Biochemist: The target is a VOC domain-containing protein: MLAALDHVQLAAPPGTEDALRAFYTGALGMTEIPKPPVLAARGGCWFRAGSVQLHVGVERDFRPAKKAHPGLRVTGIDALAARLTAHGAPVTWDDDLPGHRRFYSEDPAGNRLEFLQPH

The starting design is an antibody Fv: VH: QVQLVQSGAEVKKPGASVKVSCKAFGYNFTYYAIHWVRQAPGQGLEWVGWIQPKSGETRYAQKFQGRVTMTRDTSISTAYMELSRLRSDDTAVYYCARLYVFMIDGGLSWGQGTMVTVSS VL: DIQMTQSPSSVSASVGDRVTIACQASQYINVFLNWYQQRPGKAPQLLIYAASNLQSGVPSRFSGSGSGTDFTLTINSLQPEDFATYYCQQMDSAPITFGGGTKLEIK

The two are predicted to dock like this:
């Protein structure tokens, strides 16, 4: 039986790690978690906020997906949107999902992110 | 070594426009917003707005809405700020900067500034 | 818009003194606050990010504390090069706003 979502794997080009840290820890307020030593040589960064884990791995020919993305449930969605805006991240609201408020953003590598809060 | 290098000082008459450039070095230009901040002589710092170089998206402080236009050319890693219908109270040093809560290098996150003087 | 109230507006101190500078936000900004040092005729330079983290290359005599609405920059054992103007800056929401500045002068 499936138990839970353990993490979401994202990808980024080599050399984006500093920008990813600024975005995920600085703007989103996540905590960077250490990679096992055997995996650390591959580059990339892992992030956590509570039970949410995002792992960003290095991919040399990375091109961001146009539709595929994680959907992240948040609290204080207006405050988060304002903070991402203050940091120069894109914020695109829509109201197409009944019972929720949501917006889309992107990390520095161009990975699409959805943030949503139930009414 | 992150560096932002701005265009030189400008002297303008009231009603004219000015365009200031900001060339980025030492990092991927598209990963970070470029903010513009000004400082009138003897005064504090005032945020003008930002441009996201990847998308070209902009945000302007309400005070400048309708008079400021921010653009960029990603092929030469350069951001621009144009301010129109200049007044004497637009006299200030204009800075470009990478502003974010988390910095990786401590050195040069601000340009050297561009003095814009508006006088009749 | 978030107003940043910085105090004092100026302080006169001697080399070796301990100086504290306060910054208050008009609403909750968590830890999304930076401190800058600006010397006359120069661009501001980052000292402290996210309220308490020392920027690389900044001497350990500088420290920041606080969260929410009340923040403090502390300079222990003041040095001659520390006489400058200091600004706090919130980055919790646009528009980005700065404190009015604190001019630190030699006594």
């Amino acid at each position: 039986m499936l138990a839970a979502l353990d993490h979401v794997q994202l990808a980024a080009p080599p050399g984006t790690e500093d920008a990813l840290r600024a975005f995920y820890t600085g703007a989103l307020g996540m905590t960077e978690i250490p990679k096992p030593p055997v995996l650390a040589a591959r580059g990339g960064c892992w992030f956590r906020a509570g039970s949410v884990q995002l792992h960003v791995g290095v991919e040399r020919d990375f091109r961001p997906a146009k539709k595929a993305h994680p959907g992240l449930r948040v609290t204080g969605i207006d405050a988060l949107a304002a903070r991402l805006t203050a940091h120069g991240a894109p914020v695109t609201w829509d109201d197409d999902l009944p019972g929720h408020r949501r917006f889309y953003s992107e990390d520095p590598a161009g990975n699409r992110l959805e943030f949503l809060q139930p009414h | 070594q992150v560096q932002l290098v701005q265009s030189g000082a400008e002297v303008k008459k009231p009603g004219a426009s000015v365009k200031v450039s900001c060339k980025a070095f030492g990092y991927n230009f598209t990963y970070y917003a470029i903010h513009w901040v000004r400082q009138a002589p003897g005064q504090g710092l005032e945020w003008v707005g930002w441009i996201q170089p990847k998308s070209g998206e902009t945000r302007y402080a309400q005070k400048f809405q309708g008079r400021v236009t921010m653009t960029r050319d990603t092929s030469i890693s350069t951001a621009y700020m144009e301010l129109s219908r200049l007044r004497s109270d637009d006299t200030a040093v204009y800075y470009c900067a990478r502003l974010y809560v988390f910095m990786i290098d401590g050195g040069l996150s601000w340009g050297q500034g561009t003095m814009v003087t508006v006088s009749s | 818009d978030i107003q940043m109230t910085q105090s004092p507006s100026s302080v006169s101190a001697s080399v070796g003194d301990r100086v504290t500078i306060a910054c208050q936000a008009s609403q909750y900004i968590n830890v999304f606050l930076n401190w800058y040092q600006q010397r006359p005729g120069k661009a501001p330079q980052l000292l402290i990010y996210a309220a308490s983290n020392l920027q690389s290359g900044v001497p350990s005599r500088f420290s920041g504390s606080g969260s929410g609405t009340d923040f403090t920059l502390t300079i222990n054992s003041l040095q001659p090069e520390d006489f400058a103007t200091y600004y706090c800056q919130q980055m919790d929401s646009a528009p980005i706003t700065f404190g009015g500045g604190t001019k630190l002068e030699i006594k």

How does it sit?

Structural biologist: Every structure and binding outcome here is a computer prediction, not a measurement. Numbering is sequential along each chain, and antibody residues are marked heavy or light.

The Fv spans two helical stretches. On one, heavy Y31 and Y32 meet target A19, and heavy F102 meets target G26. On the other, heavy Y100, heavy V101 and light M91 surround target H87, light F32 rests against target R83, and heavy W50 hydrogen-bonds to the backbone of target T85.

Biochemist: Does heavy H35A hurt or help binding?

Structural biologist: It hurts predicted binding badly. This CDR-H1 histidine only grazes target A86, yet with alanine no reliable pose emerges. So small a contact doesn't explain the loss; perhaps the ring supports the neighbouring loops.

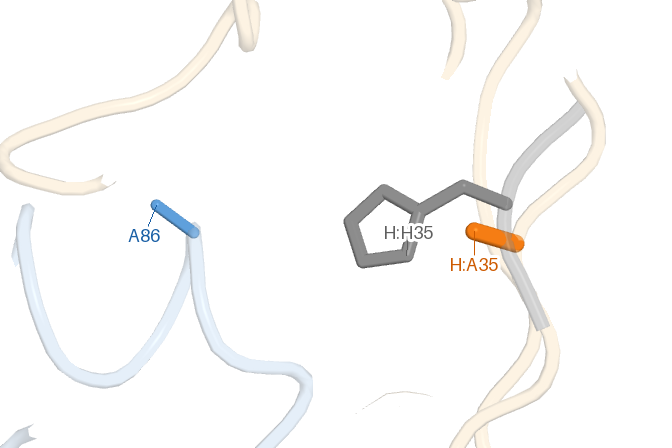
Heavy H35A beside target A86, with the old side chain gray, the new one orange and the target blue. Throughout, dashed lines are the polar contacts of just the one model drawn; some don't hold up in repeat predictions, and the text doesn't count them.

Biochemist: What is the consequence of heavy Y100S + light S93N?

Structural biologist: Reduced predicted binding. In CDR-H3, serine keeps tyrosine's contact with target H87 but loses A22. In CDR-L3, asparagine only skims target A82, where serine packed. Heavy F102 gains target A27 and H87, apparently too little compensation. Either mutation could be responsible.

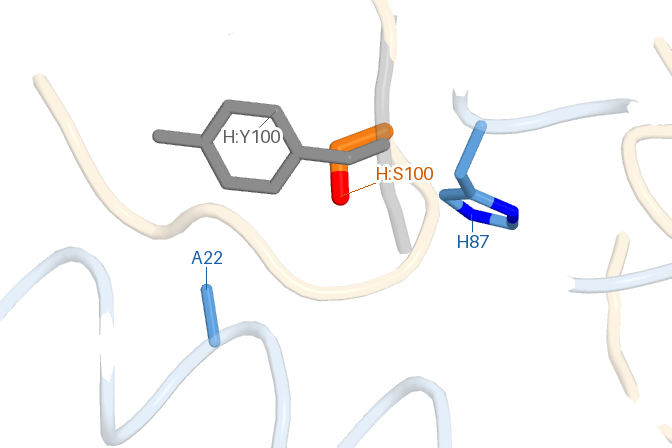
Heavy Y100S with target A22 and H87.

Biochemist: Is binding lost with heavy A33L + heavy F102Q?

Structural biologist: Yes, it is predicted to decline sharply. The original residues lie against target G26 and G88, and the candidate cannot be placed with confidence. Leucine may crowd the G88 loop, or glutamine may cover G26 less well than a flat ring.

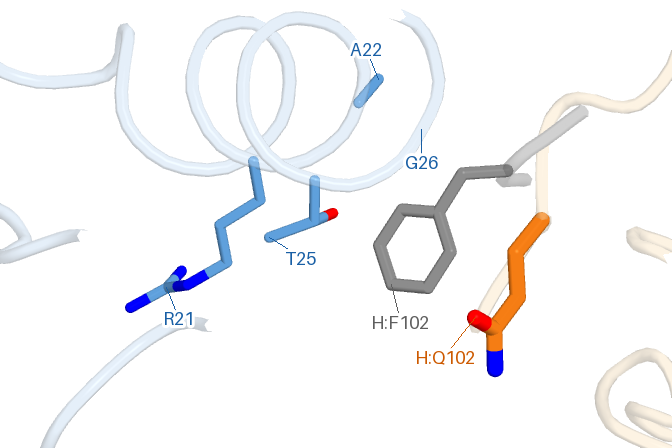
Heavy F102Q, laid onto the earlier pose, with target R21, A22, T25 and G26.

Biochemist: Is the binder improved by heavy I104P?

Structural biologist: It appears so in the prediction, making this the incumbent. Isoleucine has no consistent target contact, while proline brushes target D18 and R21; heavy Y31 loses target P108. Those contacts explain little, but proline restricts the backbone and may steady CDR-H3.

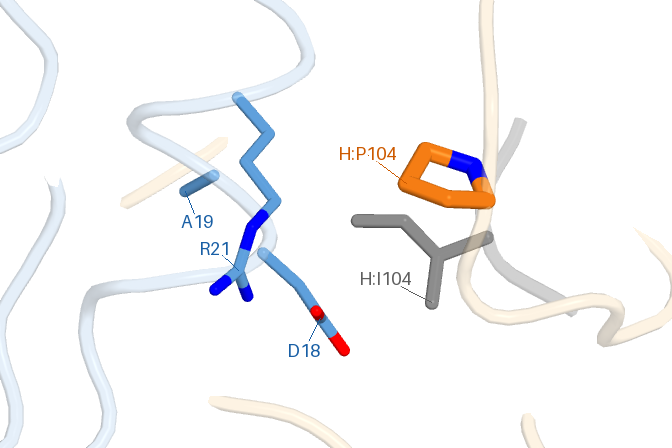
Heavy I104P with target D18, A19 and R21.

Biochemist: If the incumbent carried heavy Y32G, would binding get stronger?

Structural biologist: No, it would be expected to weaken greatly. This CDR-H1 tyrosine lies against target A19 and hydrogen-bonds to its backbone. With glycine the pose changes, and its backbone bonds to target G88 instead. The tyrosine probably anchors the Fv to the A19 helix.

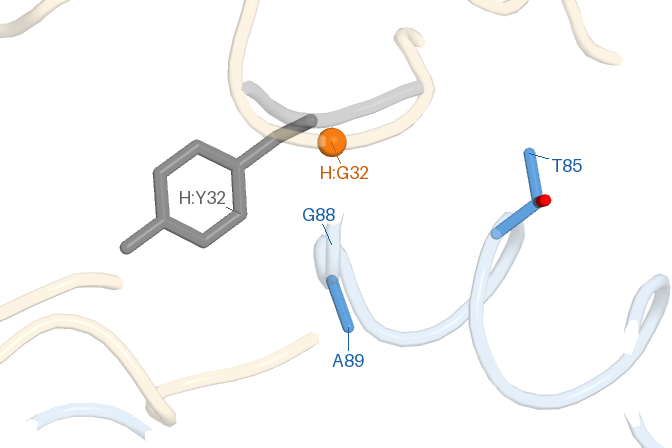
Heavy Y32G, the old binder laid onto the new pose, with target T85, G88 and A89.

Biochemist: Does heavy Y32R + heavy Y100T help or hurt?

Structural biologist: It hurts modelled binding. The pose shifts, with arginine bonding to the backbone of target G88 rather than A19. Threonine loses target A22 and scarcely reaches H87. Removing both rings seems to loosen the hold on that first helix, though their effects aren't separated.

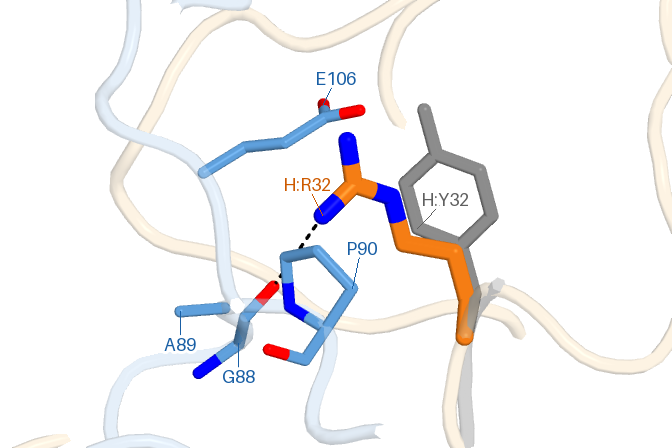
Heavy Y32R, the old binder laid onto the new pose, with target G88, A89, P90 and E106.

Biochemist: How would you summarise light S93N alone?

Structural biologist: Reduced binding, as computed. Serine's packing against target A82 gives way to a faint touch on A86. The pose shifts, and light D92 loses its backbone hydrogen bond to target R83. A small side chain may let CDR-L3 sit closer to this helix.

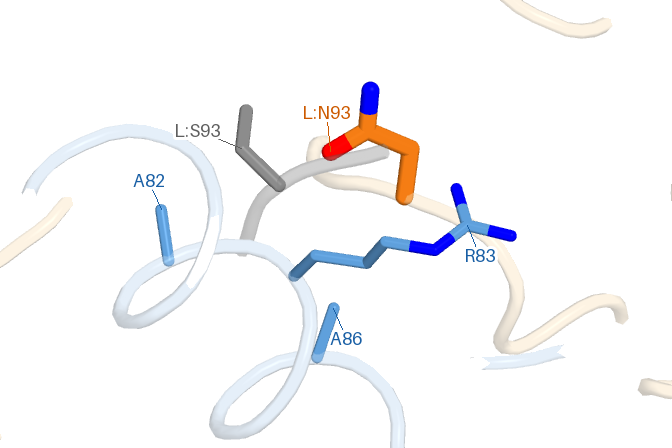
Light S93N with target A82, R83 and A86.

Biochemist: Is binding lost with heavy H35V?

Structural biologist: Yes, predicted binding falls steeply. Histidine lightly touches target A86 and H87, while valine yields no dependable pose. Since alanine also fares badly, I infer that histidine's shape or polarity matters beyond its direct contacts.

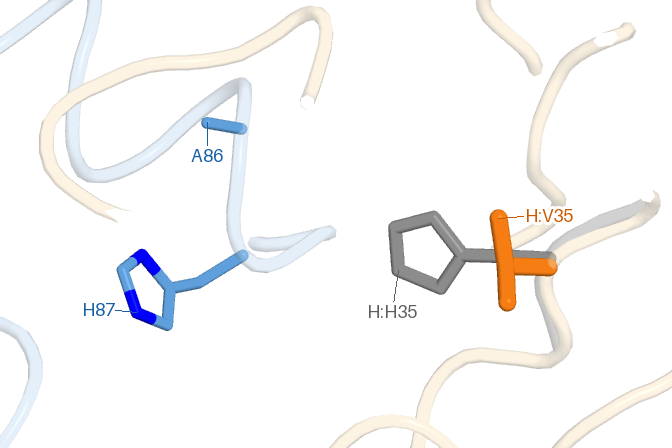
Heavy H35V, laid onto the earlier pose, with target A86 and H87.

Biochemist: Does heavy R59H improve the binder?

Structural biologist: The prediction says so, and it joins heavy I104P in the incumbent. Both side chains rest against target T85 from CDR-H2. The gains lie nearby: heavy W50 reaches target A89, while heavy Q52 and light A94 hydrogen-bond to the backbones of target G88 and A82, respectively. The compact ring may allow closer seating.

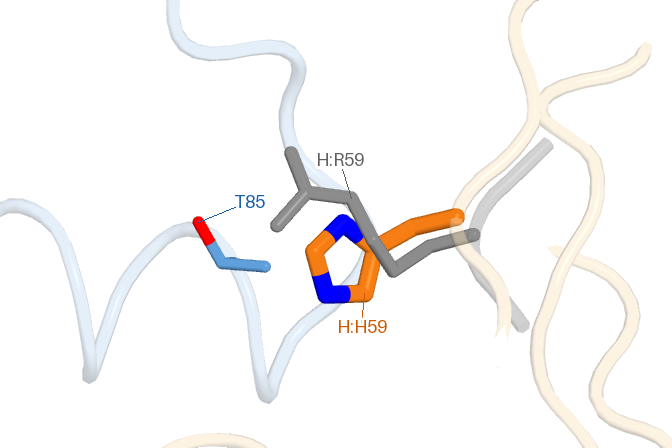
Heavy R59H with target T85.

Biochemist: Would heavy Y100R strengthen binding?

Structural biologist: No, it is predicted to weaken it greatly. Arginine keeps target A22 but loses tyrosine's contact with H87. The hydrogen bonds from heavy V101 to target H87 and heavy Q52 to target G88 also go. The ring seems better shaped to bridge the helices.

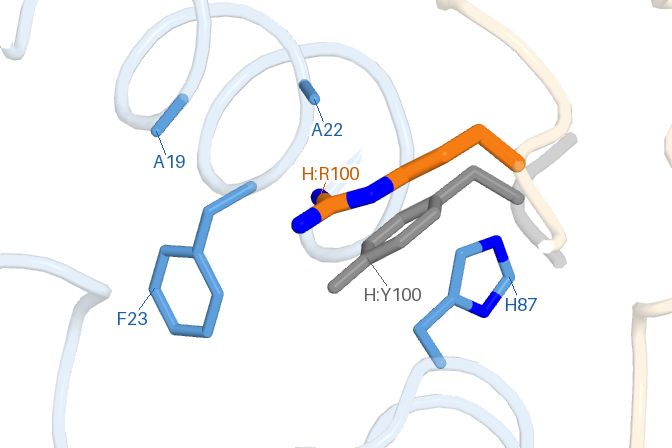
Heavy Y100R with target A19, A22, F23 and H87.

Biochemist: Does heavy H35W + heavy K54V hurt or help?

Structural biologist: It hurts computed binding severely. In the incumbent, histidine skirts target A86 through G88, and the CDR-H2 lysine meets target G110. The candidate has no trustworthy placement. Tryptophan may be too bulky, but valine could contribute too.

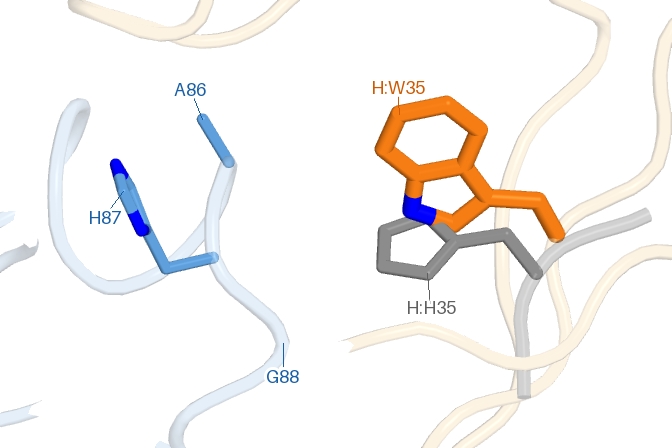
Heavy H35W with target A86, H87 and G88.

Biochemist: What follows from heavy W50L + light S93D?

Structural biologist: Much reduced predicted binding, with no reliable pose. The CDR-H2 tryptophan covers target G88 and A89 and bonds to the T85 backbone, which leucine's side chain cannot do. Aspartate adds charge where serine skims target A82, R83 and A86. Neither mutation is isolated here.

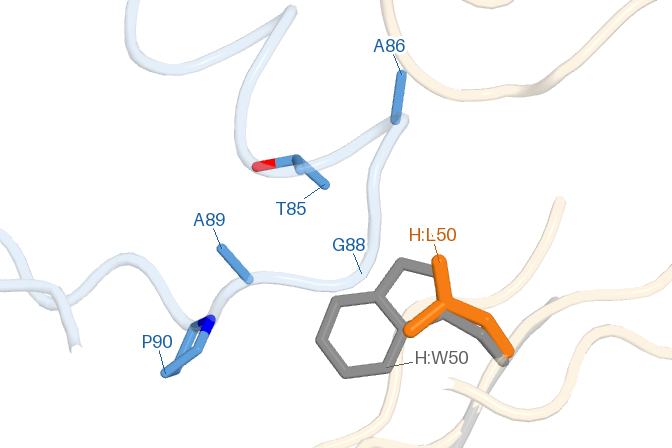
Heavy W50L, laid onto the earlier pose, with target T85, A86, G88, A89 and P90.

Biochemist: Is binding lost with light F32D?

Structural biologist: Yes, modelled binding declines. This CDR-L1 phenylalanine lies against target R83 and H87. Aspartate trades that packing for a salt bridge to target R83. Charged groups give up favourable contacts with water to pair, so the bridge may not repay the loss of the ring.

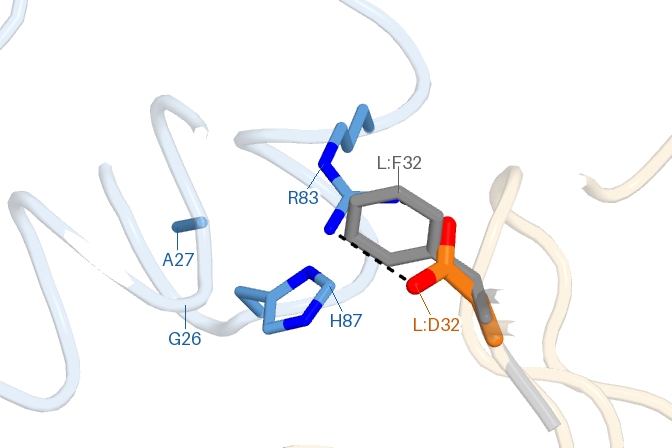
Light F32D with target G26, A27, R83 and H87.

Biochemist: Is the binder improved by light F32I + light S93D?

Structural biologist: It appears not; predicted binding worsens. In a different pose, isoleucine meets target G26 and H87 but leaves R83. Aspartate, like serine, only grazes the helix. Hydrophobicity alone may not replace the ring, although the second mutation clouds that reading.

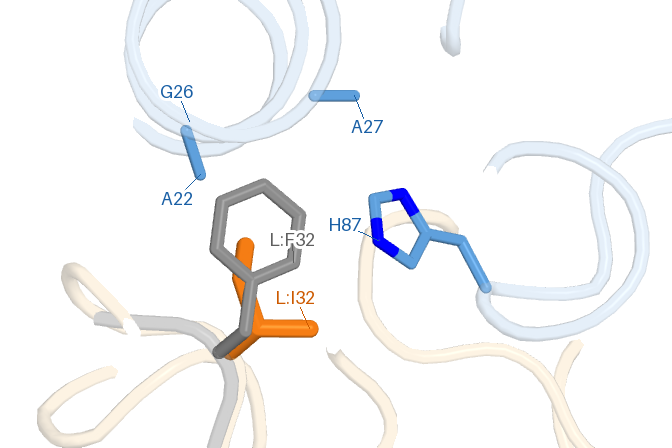
Light F32I, the old binder laid onto the new pose, with target A22, G26, A27 and H87.

Biochemist: With heavy D105E + light D92L, would binding get stronger?

Structural biologist: No, it would be expected to weaken greatly. In CDR-L3, leucine loses aspartate's salt bridge and backbone hydrogen bond with target R83. In CDR-H3, the longer glutamate brings negative charge close to target D18, previously just brushed. Heavy V101 also loses its bond to target H87. Both repulsion and lost bonds could matter.

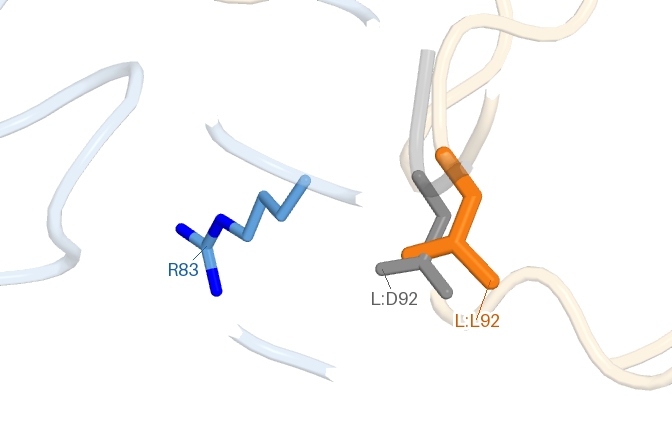
Light D92L with target R83.

Biochemist: Does heavy K54R + light D92N hurt or help?

Structural biologist: It helps predicted binding, and both mutations enter the incumbent. Arginine keeps lysine's contact with target G110 and adds a salt bridge to E106 on a target strand. Asparagine gives up the bridge and backbone bond to target R83, keeping only glancing contacts. The new bridge plausibly outweighs that, but neither mutation can be credited alone.

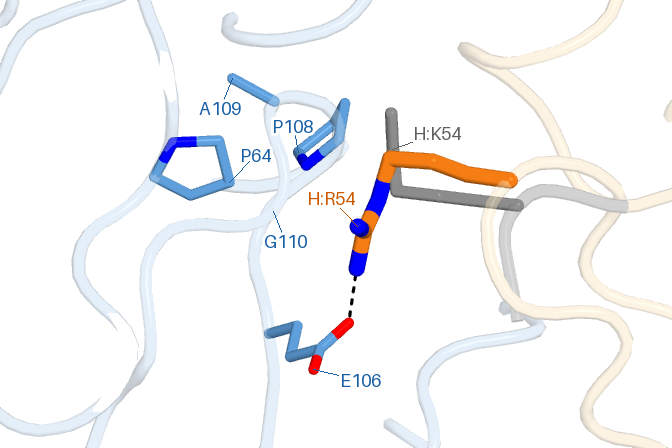
Heavy K54R with target P64, E106, P108, A109 and G110.

Biochemist: What is the consequence of heavy D105Y + light M91L?

Structural biologist: Essentially unaltered predicted binding, so the incumbent stays. Tyrosine keeps the contact with target D18 without aspartate's like charge, while leucine in CDR-L3 loosens methionine's packing against target H87. The effects may cancel, or both may be small.

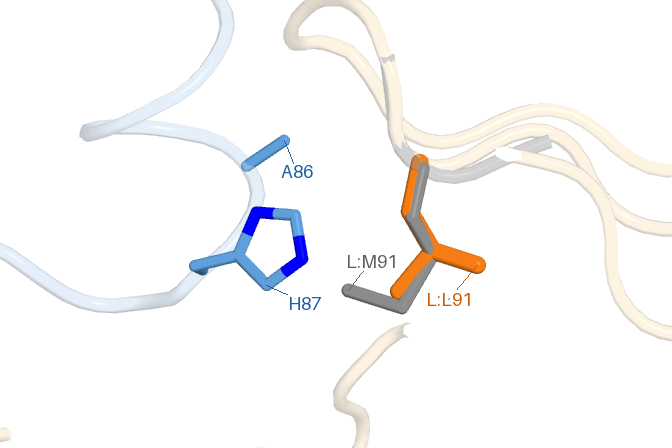
Light M91L with target A86 and H87.

Biochemist: Which design ranks best overall?

Structural biologist: The one carrying heavy K54R + heavy R59H + heavy I104P + light D92N. Its predicted binding is far better than the start's, and its interface is modelled with confidence.

Its sequence is: VH: QVQLVQSGAEVKKPGASVKVSCKAFGYNFTYYAIHWVRQAPGQGLEWVGWIQPRSGETHYAQKFQGRVTMTRDTSISTAYMELSRLRSDDTAVYYCARLYVFMPDGGLSWGQGTMVTVSS VL: DIQMTQSPSSVSASVGDRVTIACQASQYINVFLNWYQQRPGKAPQLLIYAASNLQSGVPSRFSGSGSGTDFTLTINSLQPEDFATYYCQQMNSAPITFGGGTKLEIK

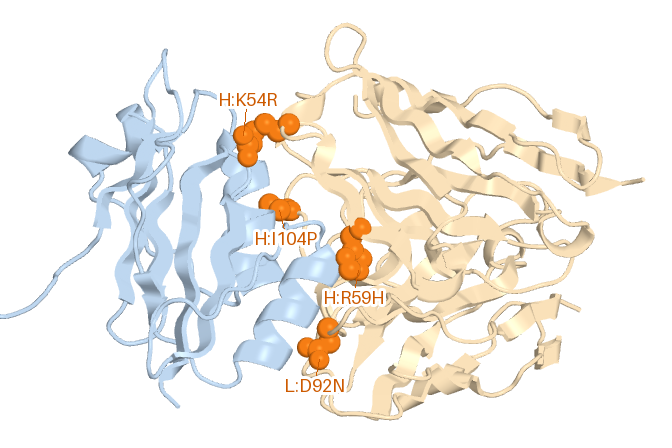
The whole final complex, with the target pale blue, the binder pale orange and side chains that differ from the start as orange spheres.

Biochemist: What does this target want from a binder?

Structural biologist: The predictions favor aromatic rings against its alanine-rich helices: heavy Y32 on target A19, heavy Y100 across target A22 and H87, and light F32 on target R83 and H87. Heavy W50 and F102 add further cover, though neither is changed alone. Hydrogen bonds to the target backbone come from heavy Y32, W50 and Q52 and light A94, while the heavy V101 backbone holds target H87.

Around that core, they favor histidine at heavy 35 and 59, proline at heavy 104 and a small serine at light 93. Arginine at heavy 54, reaching target E106, is favored together with asparagine at light 92. They argue against shrinking the central rings, trading ring packing for charge, or treating heavy H35 as dispensable because it touches so little.